Engineer: The target is a DUF3168 domain-containing protein from Nocardioidaceae: MTAQANVDAILTVLNAALSPRKAYDLDKVPSTRPPQYVEITLARRFGANLKRSASTGIVGYRLTVAAVSQTTVSSVRTDLEECRAALEFNRLSVGPAKTTPIQFETNDDADYGSGWFAEYMTFTFAIGA

The starting design is a 63-residue minibinder: MKELLKRIKKEEKELKKIAGEHARFTARILEKIFKKFPSEDEAEELSESLDEIVEIFRRKAAQ

Backbone model:
Amino acid sequence: MTAQANVDAILTVLNAALSPRKAYDLDKVPSTRPPQYVEITLARRFGANLKRSASTGIVGYRLTVAAVSQTTVSSVRTDLEECRAALEFNRLSVGPAKTTPIQFETNDDADYGSGWFAEYMTFTFAIGA
Amino acid sequence: MKELLKRIKKEEKELKKIAGEHARFTARILEKIFKKFPSEDEAEELSESLDEIVEIFRRKAAQ
């Protein structure tokens, strides 16, 4: 429930920034994939700093943003830079709570193959339950 | 630590079989993250992420 609300808030921000290109929850990527799009996953983090906050109900997350394209590497990189610009240092409202400022973590190319180009970025943040 | 990496590589092959390169790619990202940030906490986090990815693509393949 709460994790899905975080995903929805992130998708709202990304879809506004990328329009008319689309970002999807990985689970909701269409079976006929668009030739250029973004997919995300959100995972809980168990790092030591977050363990110190466990009694307060604060949950840490890693957001993975993958950009995929059948056309060029530059379109993948453009999509990712637009995602980073929309997310980095932003505090998202999710219901009554706000995230910590979203932090960029890392990026790399992904070995996709078969006529597709792909790269990803990861981000971290925390939010109250 | 080596156990998670072996598991990820095994699931990359299995995901490719059941759902193609798109599925393998998602697990490949986890492999790259673990190689950059290897620790016990990361292994636990990534193991949960891998479980979720496998569940997603098995569900998609069943449709």

Where does it sit?

Analyst: Its second and third helices lie across the target's strands, reaching target L26 and D27, an acidic stretch around D108, and the basic R44, R45 and R62. Structures and binding outcomes here are all model predictions, not assay measurements. Mutations are always in the binder, and each mutant is compared with the parent, the best design so far.

Engineer: Binder T26 rests on target L26, and D41 only grazes target F46 to A48. Do T26R and D41E give better affinity?

Analyst: Yes, better predicted affinity, so this becomes the parent. R26 keeps the leucine contact, forms a salt bridge with target E39 and hydrogen-bonds to T41, while binder E41 meets target G47. Arginine's reach and charge probably help, though the mutations aren't separated.

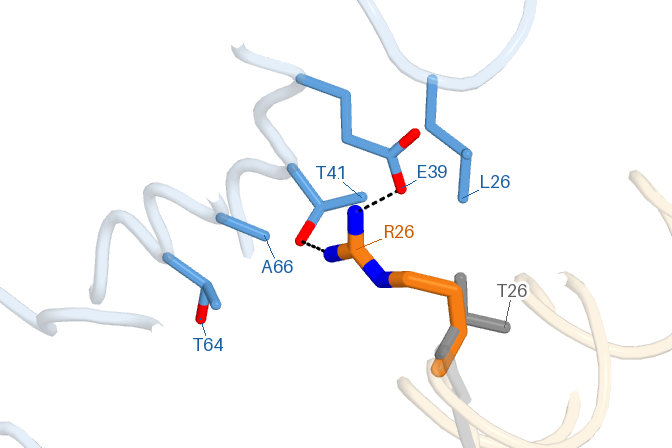
T26R near target L26, E39 and T41, with the old side chain gray, the new one orange and target residues blue. Here and below, any dashes link polar atoms that lie close in one sampled model; the text counts only contacts that most of the models share.

Engineer: Binder H22 touches target R33 and Y112 and hydrogen-bonds to E39, while F37 lies against target E105 and T106. Would H22R with F37Y be an upgrade?

Analyst: No, a predicted downgrade. R22 pairs with target E39 but brings positive charge close to target R33, and binder Y37 loses T106. Repulsion or poorer packing could be responsible.

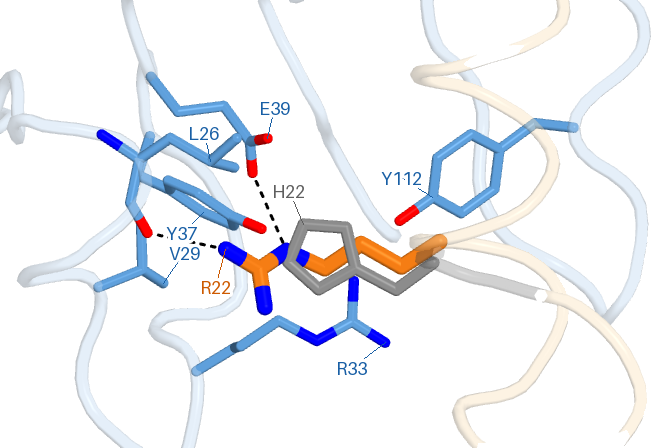
H22R among target V29, R33, E39 and Y112.

Engineer: What are E21Y, R26K and I56Y likely to do? Binder E21 touches target Y112, R26 holds target L26, E39 and T41, and I56 covers target L26 and D27.

Analyst: Likely diminish binding sharply. The model finds no reliable placement, so the contacts offer no explanation.

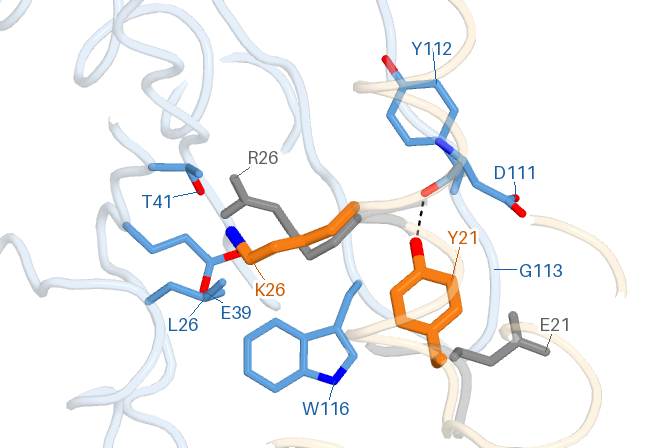
R26K and E21Y with target E39, T41 and Y112.

Engineer: Binder E45 contacts target F46 and forms salt bridges with R45 and R62, while E52 just brushes target L42. What is the net effect of E45D and E52Q?

Analyst: A predicted net gain, and both carry forward. D45 loses the salt bridges but still touches target R45 and hydrogen-bonds to the F46 backbone. Q52 bonds to target L42's backbone. An amide can donate a hydrogen bond where a carboxylate cannot, which may explain the gain.

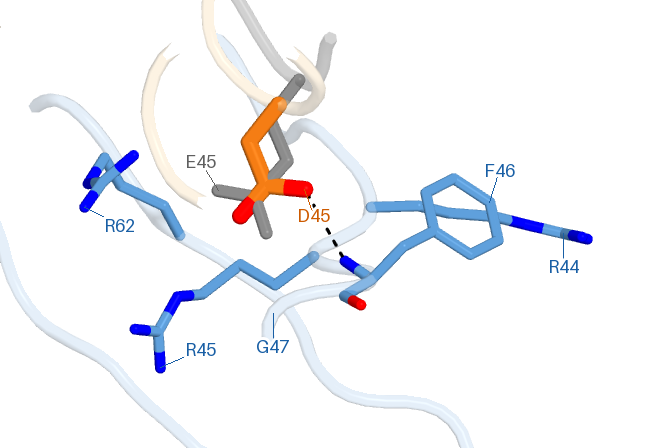
E45D beside target R45, F46 and R62.

Engineer: Binder E21 touches target Y112, F37 meets target E105 and T106, and E42 pairs with target R45 and R62. Is the set E21K, F37W and E42D neutral?

Analyst: No, it's predicted to be very detrimental. W37 keeps its partners, but K21 only skims target G113 and S114, and D42 has no stable contact. Aspartate may be too short to reach the arginines.

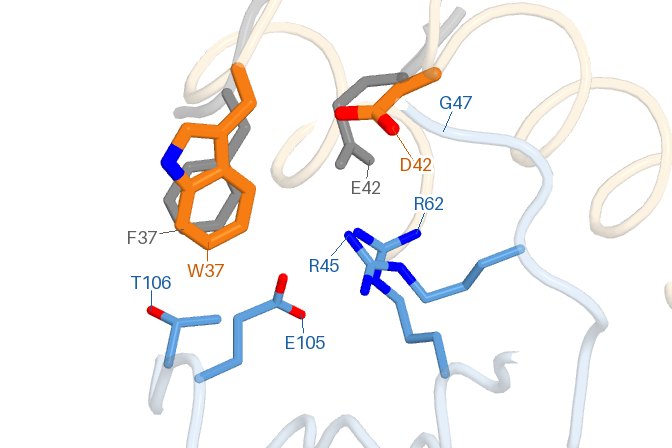
E42D and F37W near target R45, R62, E105 and T106.

Engineer: Do I29L, I33R and E41D improve affinity? Binder I29 sits on target T64 and Y120, I33 on target R62 and T122, and E41 on target G47.

Analyst: No, predicted affinity is much poorer. D41 keeps its contact, but L29 loses target T64, and the new arginine loses T122 and sits close to target R62. Like charges and looser packing are plausible causes.

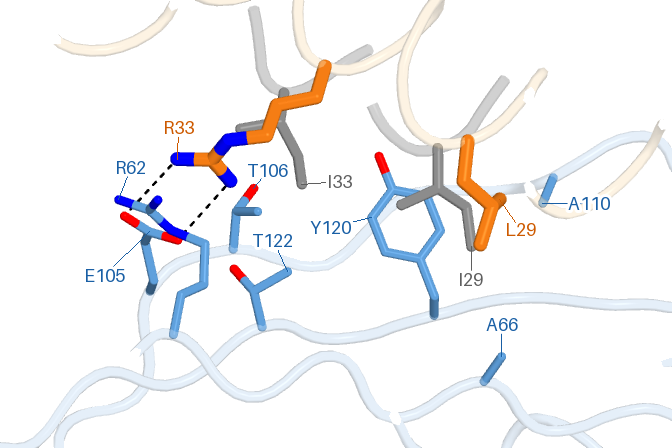
I29L and I33R over target R62, Y120 and T122.

Engineer: Binder R26 holds target L26, E39 and T41, R59 pairs with target D27, and K60 bonds to the backbone there. Suppose we swap in R26L, R59H and K60R. An upgrade?

Analyst: No, a large predicted downgrade. The leucine touches only target L26, H59 loses D27, and R60 keeps a backbone bond to it. Losing the polar links to E39 and T41 probably contributes.

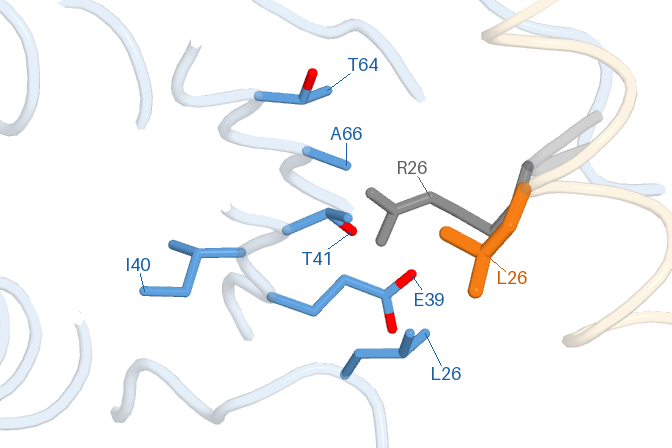
R26L facing target L26, E39 and T41.

Engineer: What are H22R and D45E likely to do together? Binder H22 meets target R33, E39 and Y112, and D45 meets target R45 and the F46 backbone.

Analyst: Likely diminish binding greatly, even though E45 regains its salt bridges. R22 again crowds target R33. Both mutants carrying it fare worse, which suggests repulsion, but it never appears alone.

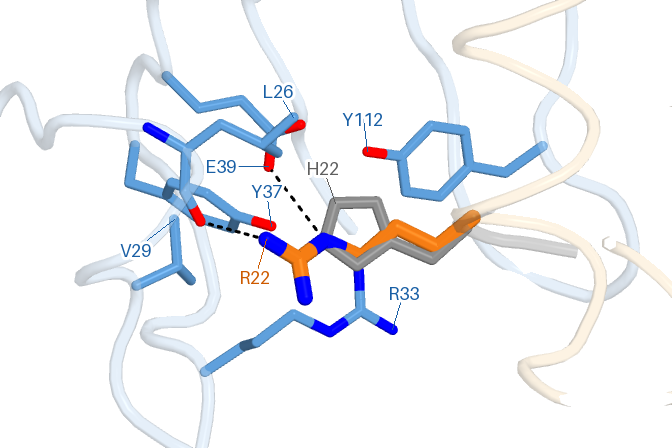
H22R beside target L26, R33, E39 and Y112.

Engineer: Binder E42 pairs with target R45 and R62, close to E105, and L46 hardly reaches target R62. What is the net effect of E42Y and L46N?

Analyst: A predicted net loss. Y42 lies against target R62 and hydrogen-bonds to E105, while N46 makes no lasting contact. The tyrosine's contacts may not make up for the lost charge pairing.

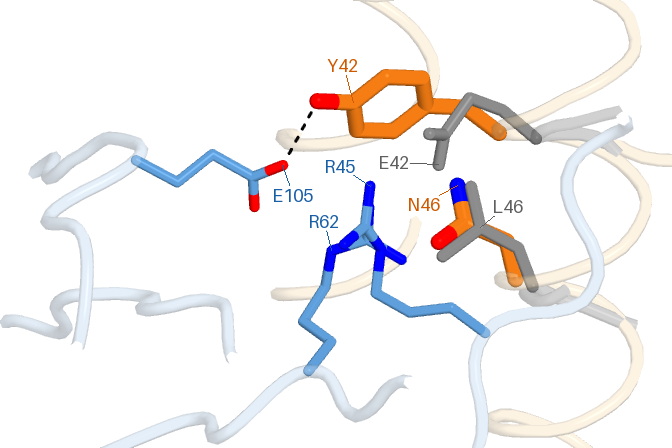
E42Y and L46N near target R45, R62 and E105.

Engineer: Binder F25 covers target A66, V68, A110, Y112 and A118. D45 meets target R45 and the F46 backbone, and R59 pairs with target D27. Is the set F25Y, D45F and R59Y neutral?

Analyst: No, it's predicted to be beneficial, and becomes the parent. Y25 keeps most of that packing and hydrogen-bonds to target E39. F45 spreads across target R44, R45 and F46, where a ring can lie along arginine side chains. Either could account for the gain. Y59 makes no stable contact, so the salt bridge it replaces looks dispensable.

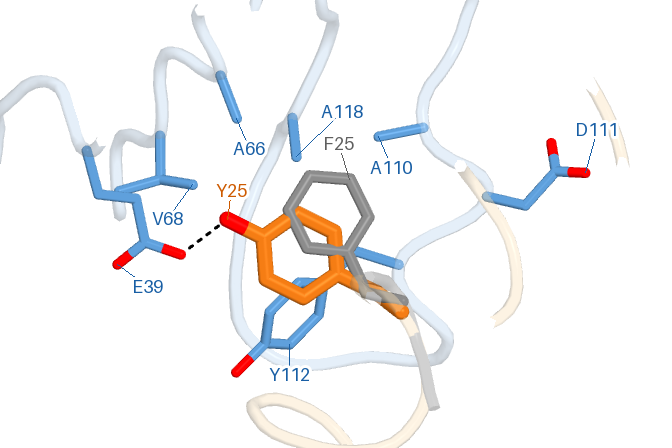
F25Y among target E39, A66, V68, A110 and Y112.

Engineer: Binder E41 now has no firm partner, F45 covers target R44 to F46, and E48 pairs with target R44. Do E41K, F45L and E48N give better affinity?

Analyst: No, far poorer predicted affinity, with no trustworthy bound structure. Removing a ring and negative charge beside a basic patch may be the cause, but there are no contacts to check.

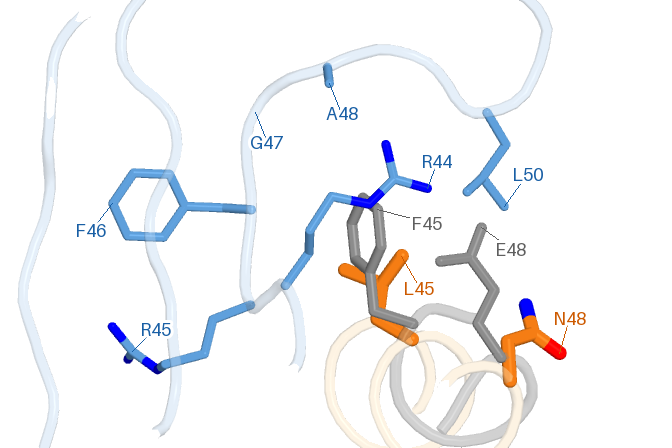
F45L and E48N near target R44, R45 and F46, with the mutant overlaid on the parent's pose.

Engineer: Would R24K with Y25E be an upgrade? Binder R24 bonds to target D111's backbone, and Y25 bonds to target E39 while covering A66, V68, A110 and Y112.

Analyst: No, a steep predicted downgrade, and the binder's position is uncertain. My inference is that glutamate suits neither that largely nonpolar surface nor nearby E39.

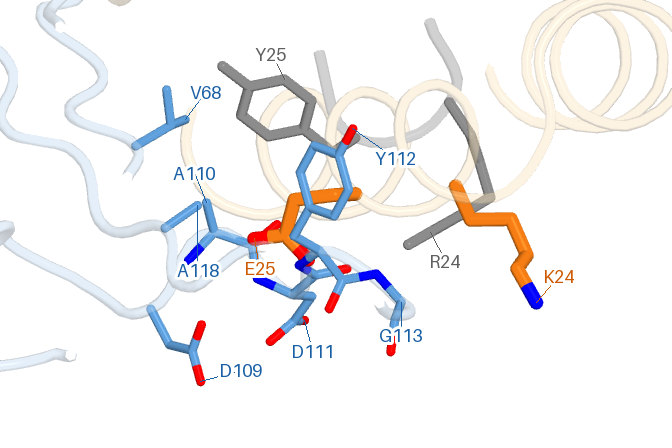
Y25E and R24K near target V68, A110, D111 and Y112, with the mutant overlaid on the parent's pose.

Engineer: What are Y25Q and I56M likely to do? Binder Y25 fills that same patch, and I56 rests on target L26 and D27.

Analyst: Likely diminish binding severely. The binder shifts, neither new residue settles against the target, and hydrogen bonds to the backbone of target D111 to G113 disappear. The ring at binder position 25 may anchor its helix, although neither replacement comes alone.

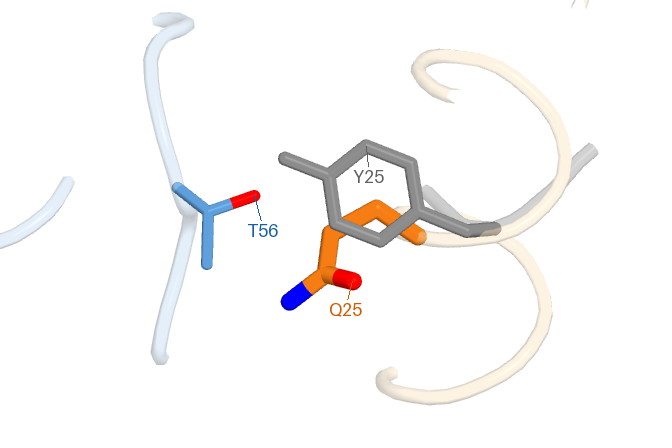
Y25Q and target T56, with the parent overlaid on the mutant's pose.

Engineer: Binder E42 pairs with target R45 and R62, and F45 covers target R44 to F46. What is the net effect of E42A and F45M?

Analyst: A large predicted net loss. A42 loses its partners, and M45 touches target R44 and R45 but not F46. Both charge pairing and aromatic packing go, so either may matter.

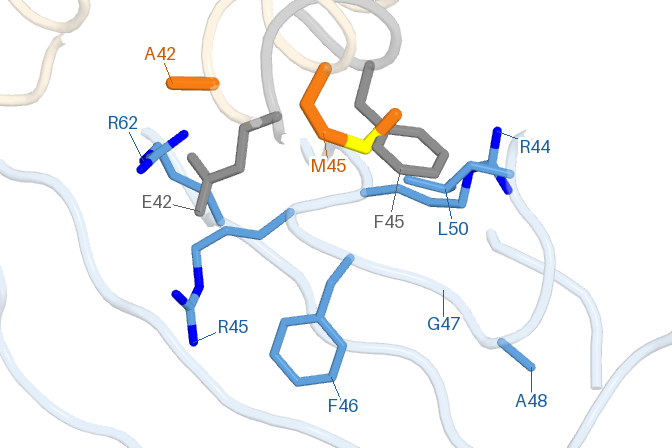
F45M and E42A beside target R44, R45, F46 and R62.

Engineer: Is F37L with E42Q neutral? Binder F37 lies on target E105 and T106, and E42 holds target R45 and R62.

Analyst: No, it's strongly detrimental in the prediction. L37 only grazes target R62 and E105, and Q42 has no lasting contact. Glutamine has glutamate's length without its charge, so position 42 seems to need both, though the lost ring could share the blame.

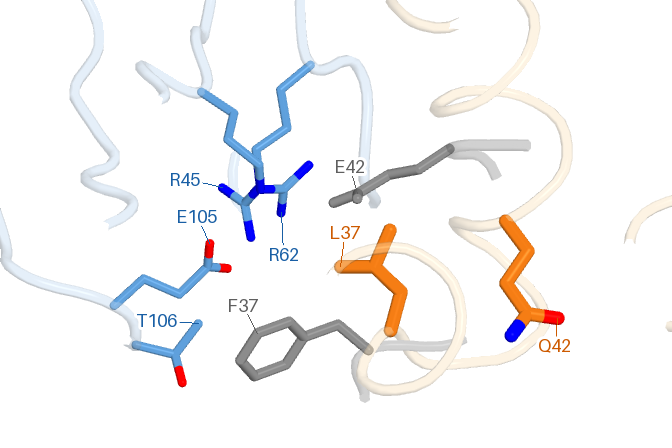
F37L and E42Q near target R45, R62, E105 and T106.

Engineer: Binder R28 pairs with target D111, E44 has no firm partner, and K60 bonds to the backbone of target D27 and V29. Do R28G, E44Q and K60Y improve affinity?

Analyst: No, predicted affinity is much poorer, with no dependable pose to explain why. Glycine may weaken the helix, and tyrosine is unlikely to reproduce lysine's bonds.

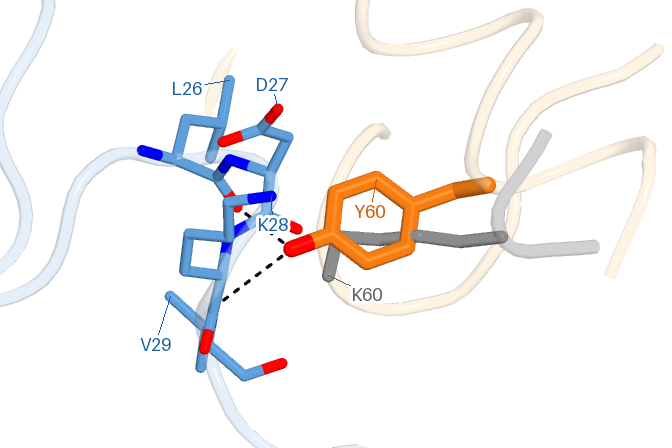
K60Y beside target L26, D27, K28 and V29.

Engineer: Binder R28 holds target D111, F45 covers target R44 to F46, and I56 sits on target L26 and D27. Would R28H, F45S and I56R be an upgrade?

Analyst: No, a major predicted downgrade. H28 loses D111, and S45 keeps only target R45 and a bond to the F46 backbone. R56 gains salt bridges to target D25 and D27 but approaches K28. Those gains apparently fail to offset the losses.

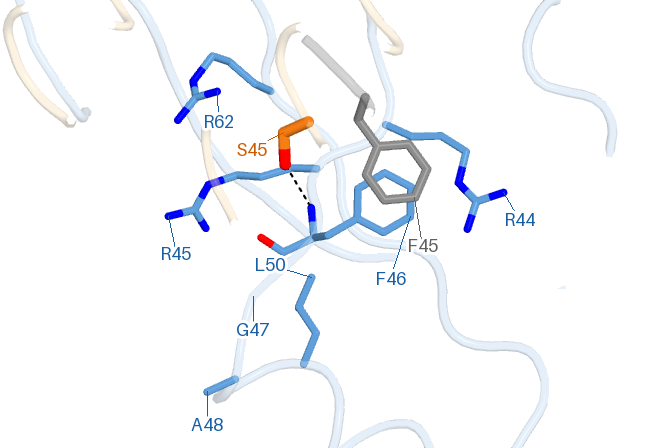
F45S facing target R44, R45 and F46.

Engineer: Binder I29 lies on target A110 and Y120, and F37 on target E105 and T106. What are I29A and F37L likely to do?

Analyst: Likely diminish binding greatly. Smaller side chains may leave gaps against the strands, but the placement is too uncertain to show that.

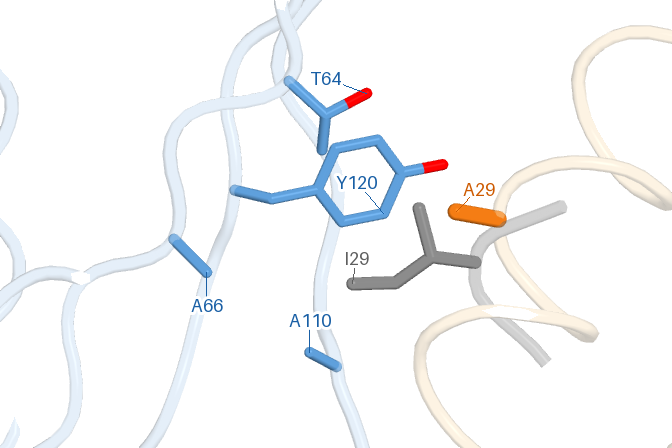
I29A over target T64, A66, A110 and Y120.

Engineer: Which design comes out best?

Analyst: The one carrying F25Y, T26R, D41E, E45F, E52Q and R59Y relative to the start. It is predicted to bind far better, with a confidently modelled interface: MKELLKRIKKEEKELKKIAGEHARYRARILEKIFKKFPSEEEAEFLSESLDQIVEIFRYKAAQ

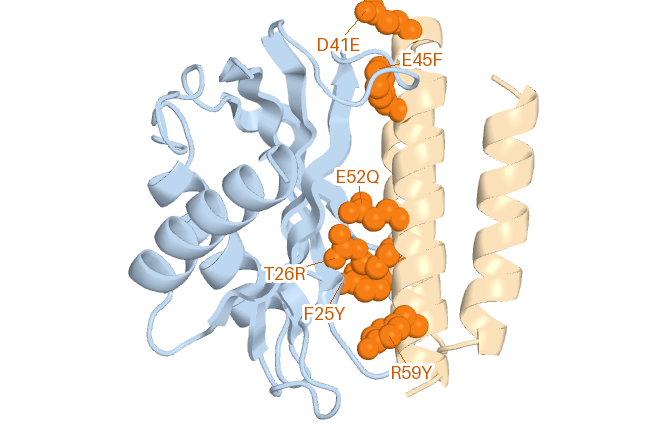
The final complex, target pale blue and binder pale orange, with side chains that differ from the start as orange spheres.

Engineer: So what does this target want from a binder?

Analyst: The mutations all come in groups, so individual preferences are inferences. On the binder's second helix, the predictions favor an aromatic at 25, with tyrosine covering the target's nonpolar patch and reaching E39, and arginine at 26 for target E39 and T41. They favor isoleucines at 29 and 33 against the strands, R28 and K32 facing the acidic stretch, and phenylalanine at 37 in the following loop.

On the third helix, they favor glutamates at 42 and 48 for the target's arginines, phenylalanine at 45 across target R44 to F46, and I56, F57 and K60 around target L26 and D27.

They disfavor arginine at binder 22 or 33, where the target has its own arginines, replacing the rings at 25, 37 or 45 with smaller side chains, and shortening or neutralizing E42.